# Nanobody design against a HicB-like antitoxin

This site mixes carboxylates, which are costly to strip of water, with aliphatic side chains that favor burial. A binder has to accommodate both across helix, strand and loop. The target is a HicB-like antitoxin domain-containing protein from Candidatus Berkelbacteria.

Target sequence: MRNSYKKGNITVFVYPENSKFIGVCLELDIVEEGNNLEQVKNILSDAVKTHVEIVIKNKLSKNLLNRPAPKEYWDRFFSYLATIKQMKKNVMQQEVQPTLVSTIPFGSLTPC

Starting nanobody: DVQLVESGGGLVQPGGSLRLSCAASGRTFSTLYFGWFRQAPGKEREFVVAINVRGLTIDAVSLEGRFTISRDNAKNTVYLQINSLRPEDTAVYYCASYDALRAGGYRFDSTYDYWGQGTLVTVSS

Here is the predicted structure of the unmutated complex.
């Protein structure tokens, strides 16, 4: 689904890497780094809201609402989804580190 | 383009405090993210602290909360408060900025499009 000023979704997820946490917004090419999950989640959420608000309020190009992150982040996201699906099939499995996956509809950020 | 001018550097004793200023001009201040970086002699430039347009701040954990960024939108100025100074804090401190729509992350110096010339902080007994 392509994002517009009135309708859209964004996908965010967070994963650990090299003693840090990486947060990604896939549709907006926003990548944040932090020292713990809560920090990255807050930074990423605020960056996404700021980006969308600026674009919509100033009538900037809709391409800024459809700016996909590099392929490596999409591949990692889909690998994470596959891992979660596999874990549901197994009785005993290593705990997958918490990865926040959230879809934020643009309606909650769009002035009416 | 954005122009950034740091000030407030100097010689301080260990355990002291210092406040650096960064005056910004050239674009709407309220749409800019700001960060402080530092570079000690013989080392690579490293991230210190950043602030977004809403005042949310992020700091390097290795600095143990001794560095605090703030912004004054009325004065188009960003500040760095440095407390409990140690000799290893001796470095050139850089103010940097990027527009909130810029792709990238606050810790990556390649994200920052605008840089000041730096101000020297020397911590010596």
């Amino acid at each position: 689904m392509r994002n517009s000023y009135k309708k859209g979704n964004i996908t965010v997820f967070v994963y650990p890497e090299n003693s840090k946490f990486i947060g990604v917004c896939l549709e907006l090419d926003i990548v944040e780094e932090g020292n713990n999950l809560e920090q990255v989640k807050n930074i990423l959420s605020d960056a996404v809201k700021t980006h969308v608000e600026i674009v919509i309020k100033n009538k900037l190009s809709k391409n800024l609402l459809n700016r996909p992150a590099p392929k490596e982040y999409w591949d990692r996201f889909f690998s994470y989804l596959a891992t979660i699906k596999q874990m549901k099939k197994n009785v005993m499995q290593q705990e997958v580190q918490p990865t926040l996956v959230s879809t934020i509809p643009f309606g909650s950020l769009t002035p009416c | 383009d954005v122009q950034l001018v740091e000030s407030g550097g100097g010689l301080v004793q260990p355990g002291g405090s210092l406040r650096l200023s960064c005056a910004a001009s050239g674009r709407t201040f309220s749409t800019l993210y700001f960060g402080w970086f530092r570079q000690a002699p013989g080392k690579e430039r490293e991230f210190v602290v950043a602030i977004n347009v809403r005042g949310l701040t992020i700091d390097a954990v290795s600095l143990e909360g001794r560095f605090t960024i703030s912004r004054d939108n009325a004065k188009n100025t960003v500040y760095l408060q440095i407390n409990s100074l140690r000799p290893e804090d001796t470095a050139v401190y850089y103010c940097a900025s990027y527009d909130a729509l810029r792709a990238g992350g606050y810790r990556f110096d390649s994200t920052y499009d605008y840089w000041g010339q730096g101000t020297l902080v020397t911590v010596s007994s």

All structures and binding effects here are computed, not measured. Numbering is sequential along each chain and follows no antibody scheme. Each round mutates the parent sequence, the best design so far, and only improvements carry forward.

## Round 1: R54S/Y106F

In CDR2, Arg54 forms salt bridges with target Asp46 and Glu53 and contacts Thr50. In CDR3, Tyr106 lies against target Glu32, Glu33 and Ile43. Relative to the parent sequence, the pair makes the predicted interaction stronger and is kept.

Ser54 hydrogen-bonds to target Asp46 and Thr50, while Phe106 retains Ile43 and the backbone bond to Glu32. The salt bridges appear dispensable, though neither mutation is isolated.

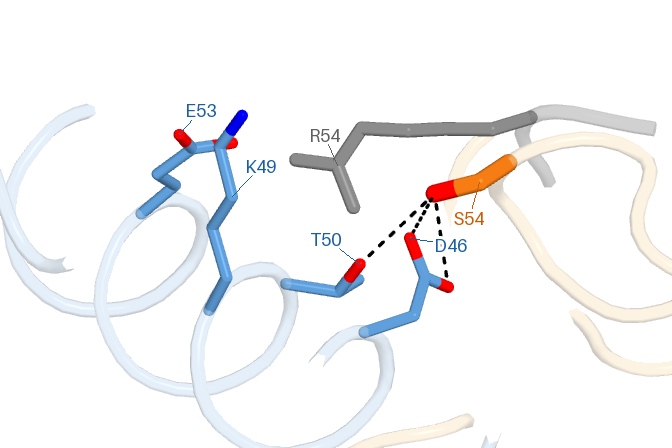
R54S beside target Asp46, Thr50 and Glu53, with the old side chain gray, the new orange and the target blue. Only one of the repeated predictions is pictured each time, with dashes for its possible hydrogen bonds; the discussion ignores those that don't recur across predictions.

## Round 2: T31N/G104M

Thr31 in CDR1 rests on target Ile54, and Gly104 in CDR3 grazes the target's Asp29–Val31 strand. With these mutations, binding is expected to be far poorer. No reliable complex emerges, perhaps because this parent cannot accommodate methionine beside the strand.

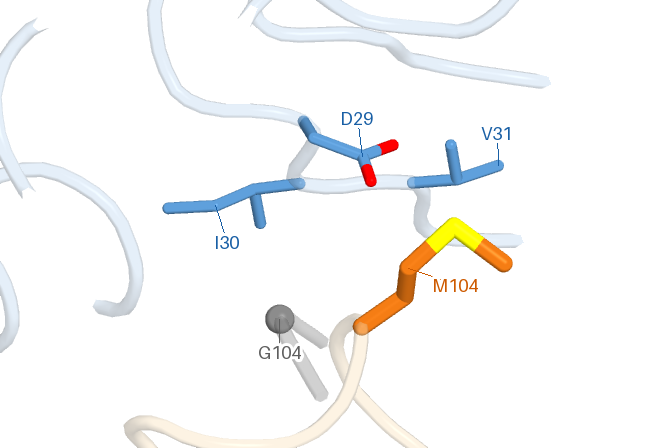
G104M beside target Asp29, Ile30 and Val31.

## Round 3: T31N/N52R

Binder Thr31 touches target Ile54, while Asn52 in CDR2 hydrogen-bonds to target Asp46. The verdict is greatly improved predicted binding, and both mutations carry forward.

Asn31 keeps the Ile54 contact, and Arg52 forms a salt bridge with target Glu32. The binder shifts: its Tyr33 meets target Thr50, Ala103 meets target Arg67, and Gly104 bonds backbone to backbone with target Asp29. Phe106 loses its earlier contacts, and Ser54 its bond to Thr50. The new charge pair plausibly drives the rearrangement.

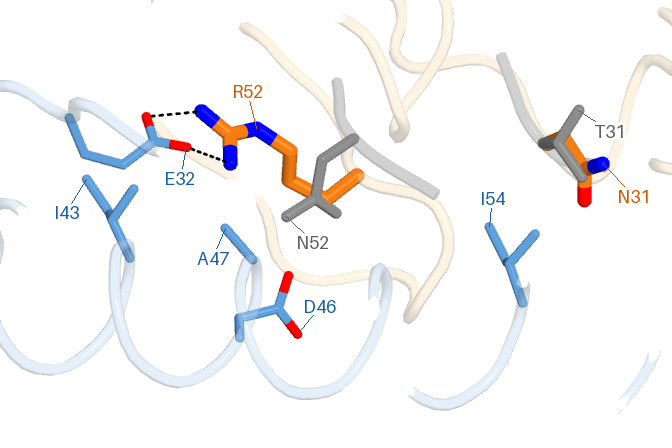
N52R/T31N with target Glu32, Asp46 and Ile54.

## Round 4: S54D/G104L

Binder Ser54 and Gly104 hydrogen-bond to target Asp46 and Asp29, respectively. With both replaced, the binder is predicted to underperform the parent sequence badly. It has no dependable pose, and repulsion between Asp54 and target Asp46 is one possible cause.

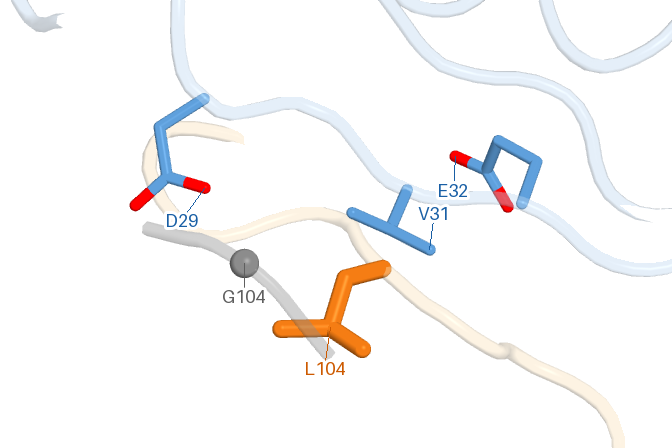
G104L overlaid on the earlier pose, near target Asp29, Val31 and Glu32.

## Round 5: D59P/L101R/A103V

Asp59 in CDR2 skims target Gln39. In CDR3, Leu101 nestles against target His51 and Ile54, and both its backbone and Ala103 engage target Arg67. The takeaway is that modelled binding deteriorates sharply. No convincing pose remains. Putting a charge into leucine's largely nonpolar seat may be costly, though proline or valine could contribute.

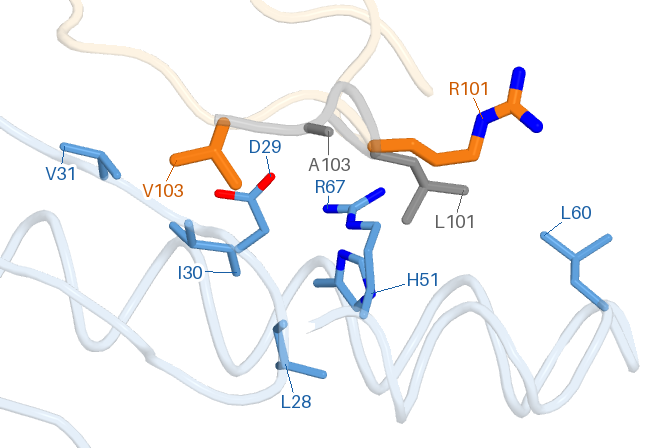
L101R/A103V overlaid on the earlier pose, near target Asp29, His51 and Arg67.

## Round 6: L101S/R102T/A103S

These consecutive CDR3 residues all reach target Arg67, Arg102 only faintly, and Leu101 also covers target His51 and Ile54. The mutations make the computed interaction much weaker than the parent's. The binder cannot be placed reliably; small polar side chains probably sacrifice hydrophobic packing.

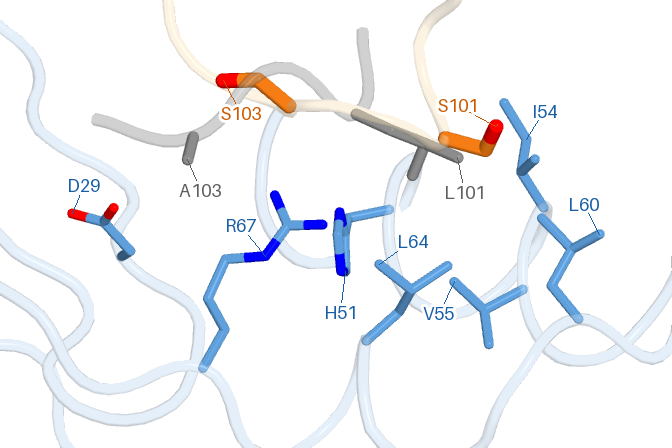
L101S/A103S with target His51, Ile54, Val55 and Arg67.

## Round 7: L56V/G105S/R107S

Leu56 in CDR2 lies on target Ile43 and Asp46. In CDR3, Gly105 brushes target Val31, while Arg107 pairs with target Glu17 and touches Ile22. If all three change, binding is expected to be far poorer. No trustworthy pose results. Losing the salt bridge or glycine's flexibility could be responsible.

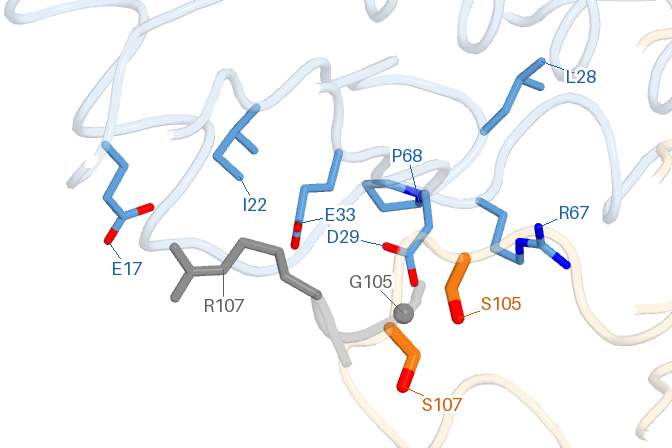
R107S/G105S overlaid on the earlier pose, near target Glu17, Ile22 and Asp29.

## Round 8: Y33I/G104M

Tyr33 in CDR1 leans on target Thr50, and binder Gly104 bonds to the backbone of target Asp29. The verdict is greatly reduced predicted binding. Ile33 finds no lasting partner, and Met104 only grazes target Asp29 and Val31, so two contacts seem to go uncompensated.

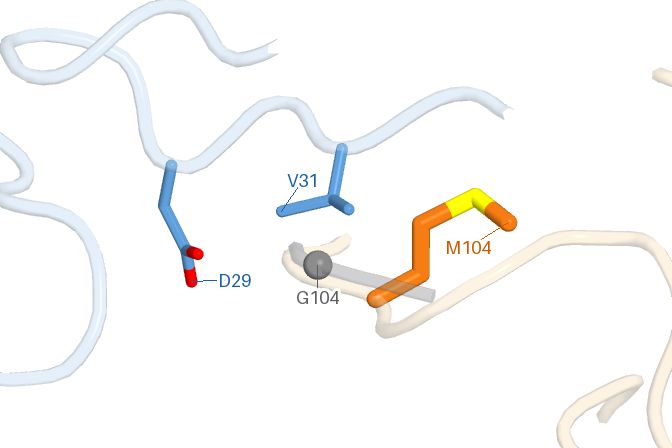
G104M beside target Asp29 and Val31.

## Round 9: S54R/G104D

The binder's hydrogen-bond partners for target Asp46 and Asp29 change again. With these mutations in place, it is predicted to fall far short of the parent sequence, with no settled pose. Arg54 is accommodated in the starting design, so suspicion leans toward Asp104 repelling target Asp29.

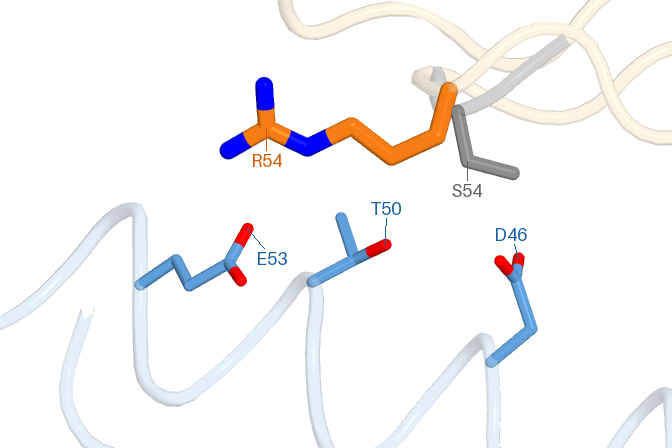
S54R overlaid on the earlier pose, near target Asp46, Thr50 and Glu53.

## Round 10: L56V/F108N

Binder Leu56 covers target Ile43 and Asp46, while Phe108 in CDR3 hardly reaches target Glu33. Here, predicted binding holds steady, and the parent sequence stays.

Val56 keeps only Asp46, and binder Ala103 and Gly104 lose their holds on the target. New contacts may compensate: Leu101 reaches target Val55, and Phe106 and Arg107 engage target Glu33. This makes the serines the likelier culprits in round 7.

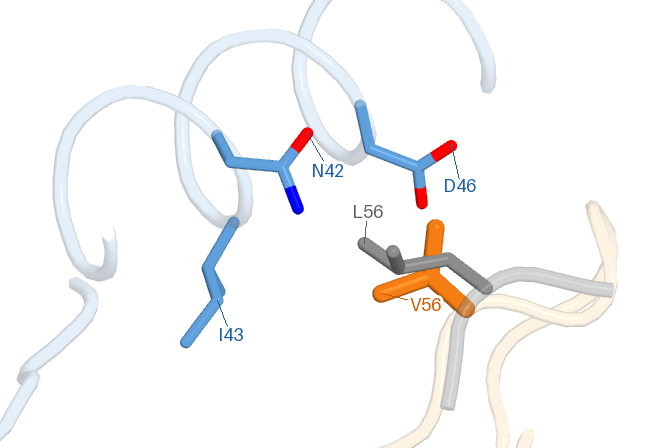
L56V beside target Asn42, Ile43 and Asp46.

## Round 11: R52L/L101Y

Binder Arg52 pairs with target Glu32, and Leu101 sits against target His51 and Ile54. Relative to the parent sequence, the modelled interaction is much weaker. No credible complex forms. Leucine cannot supply the salt bridge, and tyrosine may be too large for the Leu101 site.

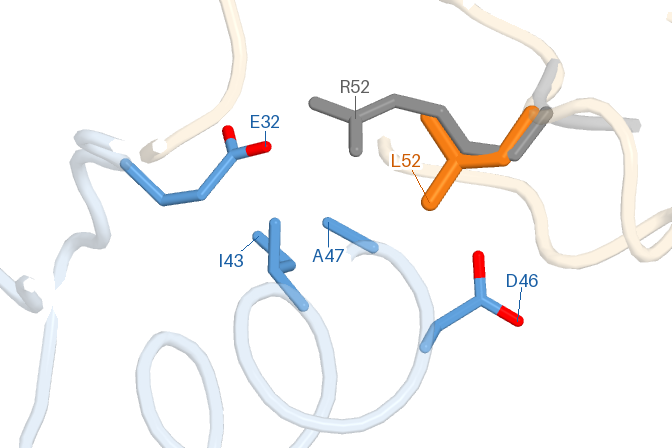
R52L overlaid on the earlier pose, near target Glu32, Ile43 and Asp46.

## Round 12: Y98R/G104M/F108P

In CDR3, Tyr98 has no stable partner, Gly104 bonds to target Asp29, and Phe108 skims target Glu33. With these mutations, binding is expected to be better, and all three carry forward.

Arg98 adds a second salt bridge to target Glu32. Met104 lies across target Asp29 and Val31, and its backbone and that of Gly105 bond to Asp29. Leu101 gains target Val55, while Tyr33 loosens from target Thr50. Since G104M features in two earlier setbacks, its value apparently depends on its neighbors; Arg98 or Pro108 may help position the loop.

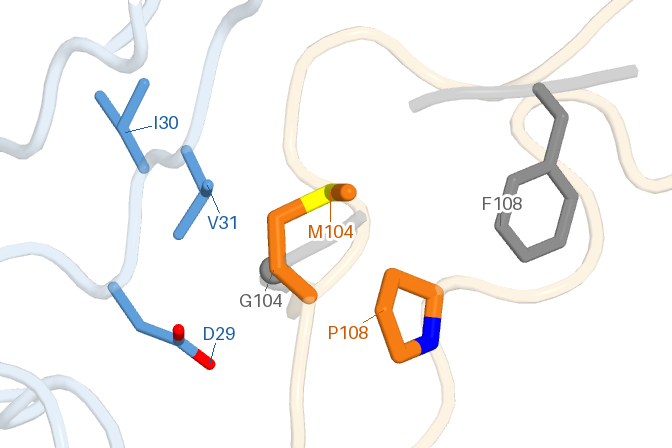
G104M/F108P with target Asp29, Ile30 and Val31.

## Round 13: Y33F/L101D/F106D

Binder Tyr33 lightly touches target Ala47 and Thr50, Phe106 grazes target Pro70, and Leu101 fits against target His51, Ile54 and Val55. The computed verdict is severely reduced binding. No reliable pose survives, plausibly because a carboxylate is expensive to bury in leucine's place.

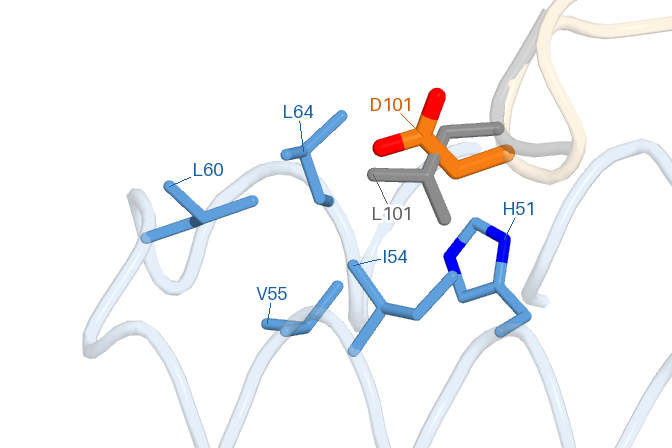
L101D overlaid on the earlier pose, near target His51, Ile54 and Val55.

## Round 14: R52E/S54T

Binder Arg52 and Ser54 engage target Glu32 and Asp46, respectively. With both mutated, the binder is predicted to trail the parent sequence by far. Its placement is uncertain, but charge reversal opposite Glu32 seems a likelier cause than threonine's extra methyl.

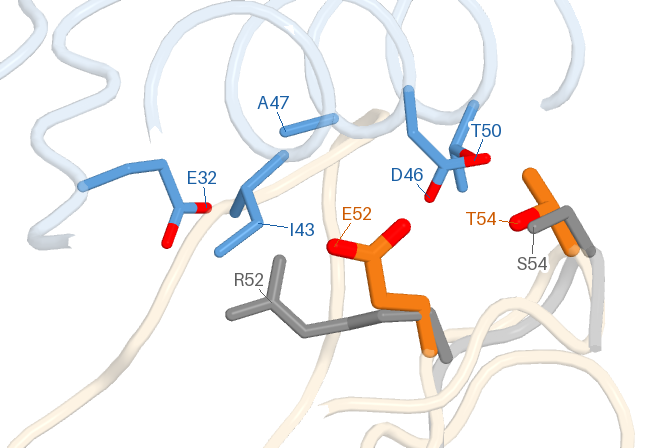
R52E/S54T overlaid on the earlier pose, near target Glu32, Asp46 and Thr50.

## Round 15: Y33T/S54A/F106L

Binder Ser54 hydrogen-bonds to target Asp46, whereas Tyr33 and Phe106 make only glancing contacts. The takeaway is that predicted binding deteriorates steeply.

Ala54 loses the hydrogen bond and Thr33 has no steady partner, although Leu106 settles on target Pro70 and Arg52 gains a salt bridge to Asp46. The missing serine hydroxyl may matter, but the contacts do not explain so large a drop.

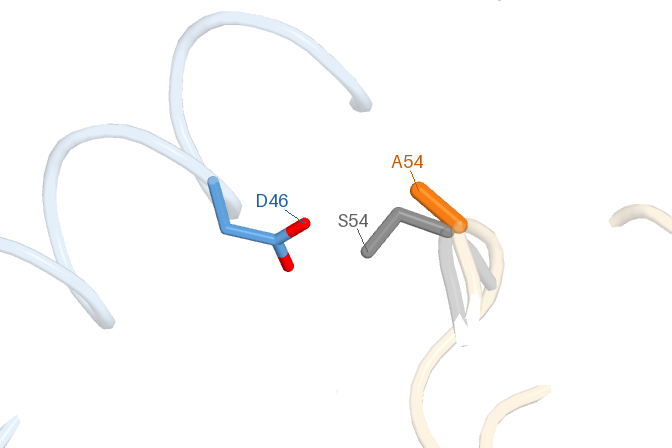
S54A beside target Asp46.

## Round 16: R52W/S54K/A103R

Binder Arg52, Ser54 and Ala103 contact target Glu32, Asp46 and Arg67, respectively. Replacing them makes the predicted interaction much weaker.

The pose shifts. Trp52 hydrogen-bonds to Glu32 without pairing its charge, while Lys54 and Arg103 form salt bridges with target Glu53 and Asp29. However, Arg103 sits near the positive Arg67, and Leu101 loses target Val55. These costs presumably outweigh the new charge pairs.

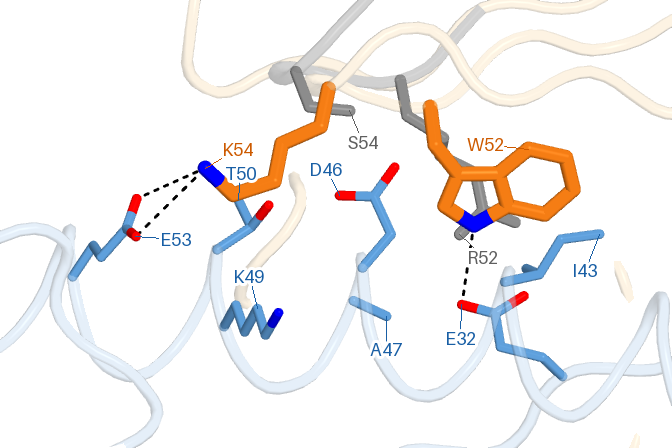
R52W/S54K with target Glu32, Asp46, Lys49 and Glu53.

## Round 17: R52K/I58M

In CDR2, Arg52 pairs with target Glu32, and Ile58 rests on target Ile43. If both change, binding is expected to be poorer. Lys52 and Met58 keep the same partners, so the contacts offer no explanation. Arginine's broader hydrogen bonding or isoleucine's rigidity may matter.

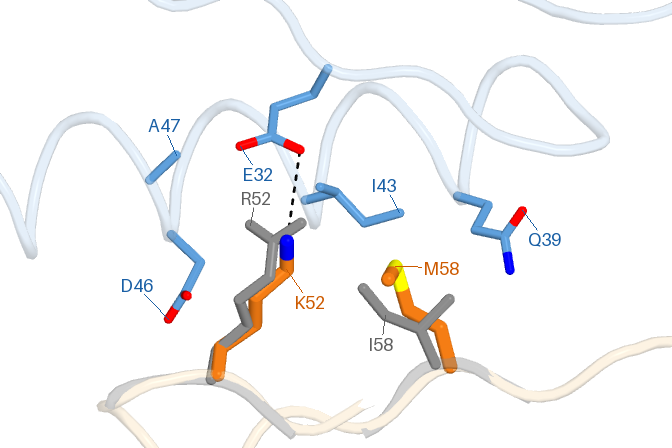
R52K/I58M with target Glu32, Gln39 and Ile43.

## What the predictions favor

The best design comes from round 12 and carries T31N/N52R/R54S/Y98R/G104M/Y106F/F108P. It is predicted to bind far better than the start, with a confidently modelled interface.

Final sequence: DVQLVESGGGLVQPGGSLRLSCAASGRTFSNLYFGWFRQAPGKEREFVVAIRVSGLTIDAVSLEGRFTISRDNAKNTVYLQINSLRPEDTAVYYCASRDALRAMGFRPDSTYDYWGQGTLVTVSS

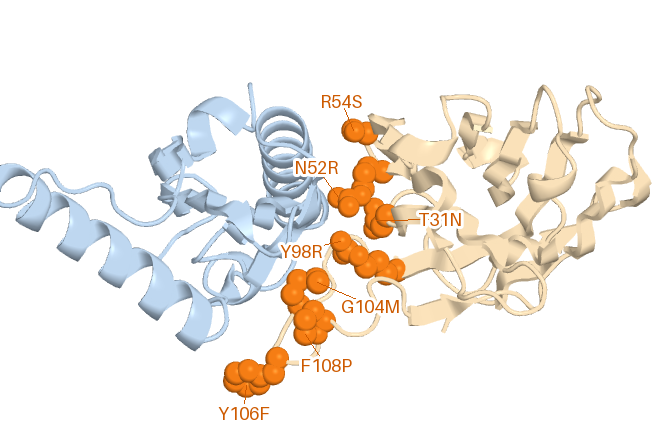
The final complex, with the target pale blue, the binder pale orange and side chains that differ from the start as orange spheres.

Every round combines mutations, so individual preferences are inferred. The predictions favor arginines at binder positions 52 and 98 facing target Glu32, and a small hydrogen-bond donor, serine, at 54 facing target Asp46. They favor aliphatic packing from Leu101 onto target His51, Ile54 and Val55, and from positions 56 and 58 around target Ile43. CDR3 does best with a small Ala103 beside target Arg67 and backbone bonds from 104 and 105 to target Asp29. Methionine at 104 is favored only in the company of Arg98 and Pro108.

The predictions argue against acidic residues opposite the target's carboxylates, charged or polar replacements for Leu101, and positive charge beside target Arg67. Every variant that gives up binder Arg52 fares worse, even the one with lysine.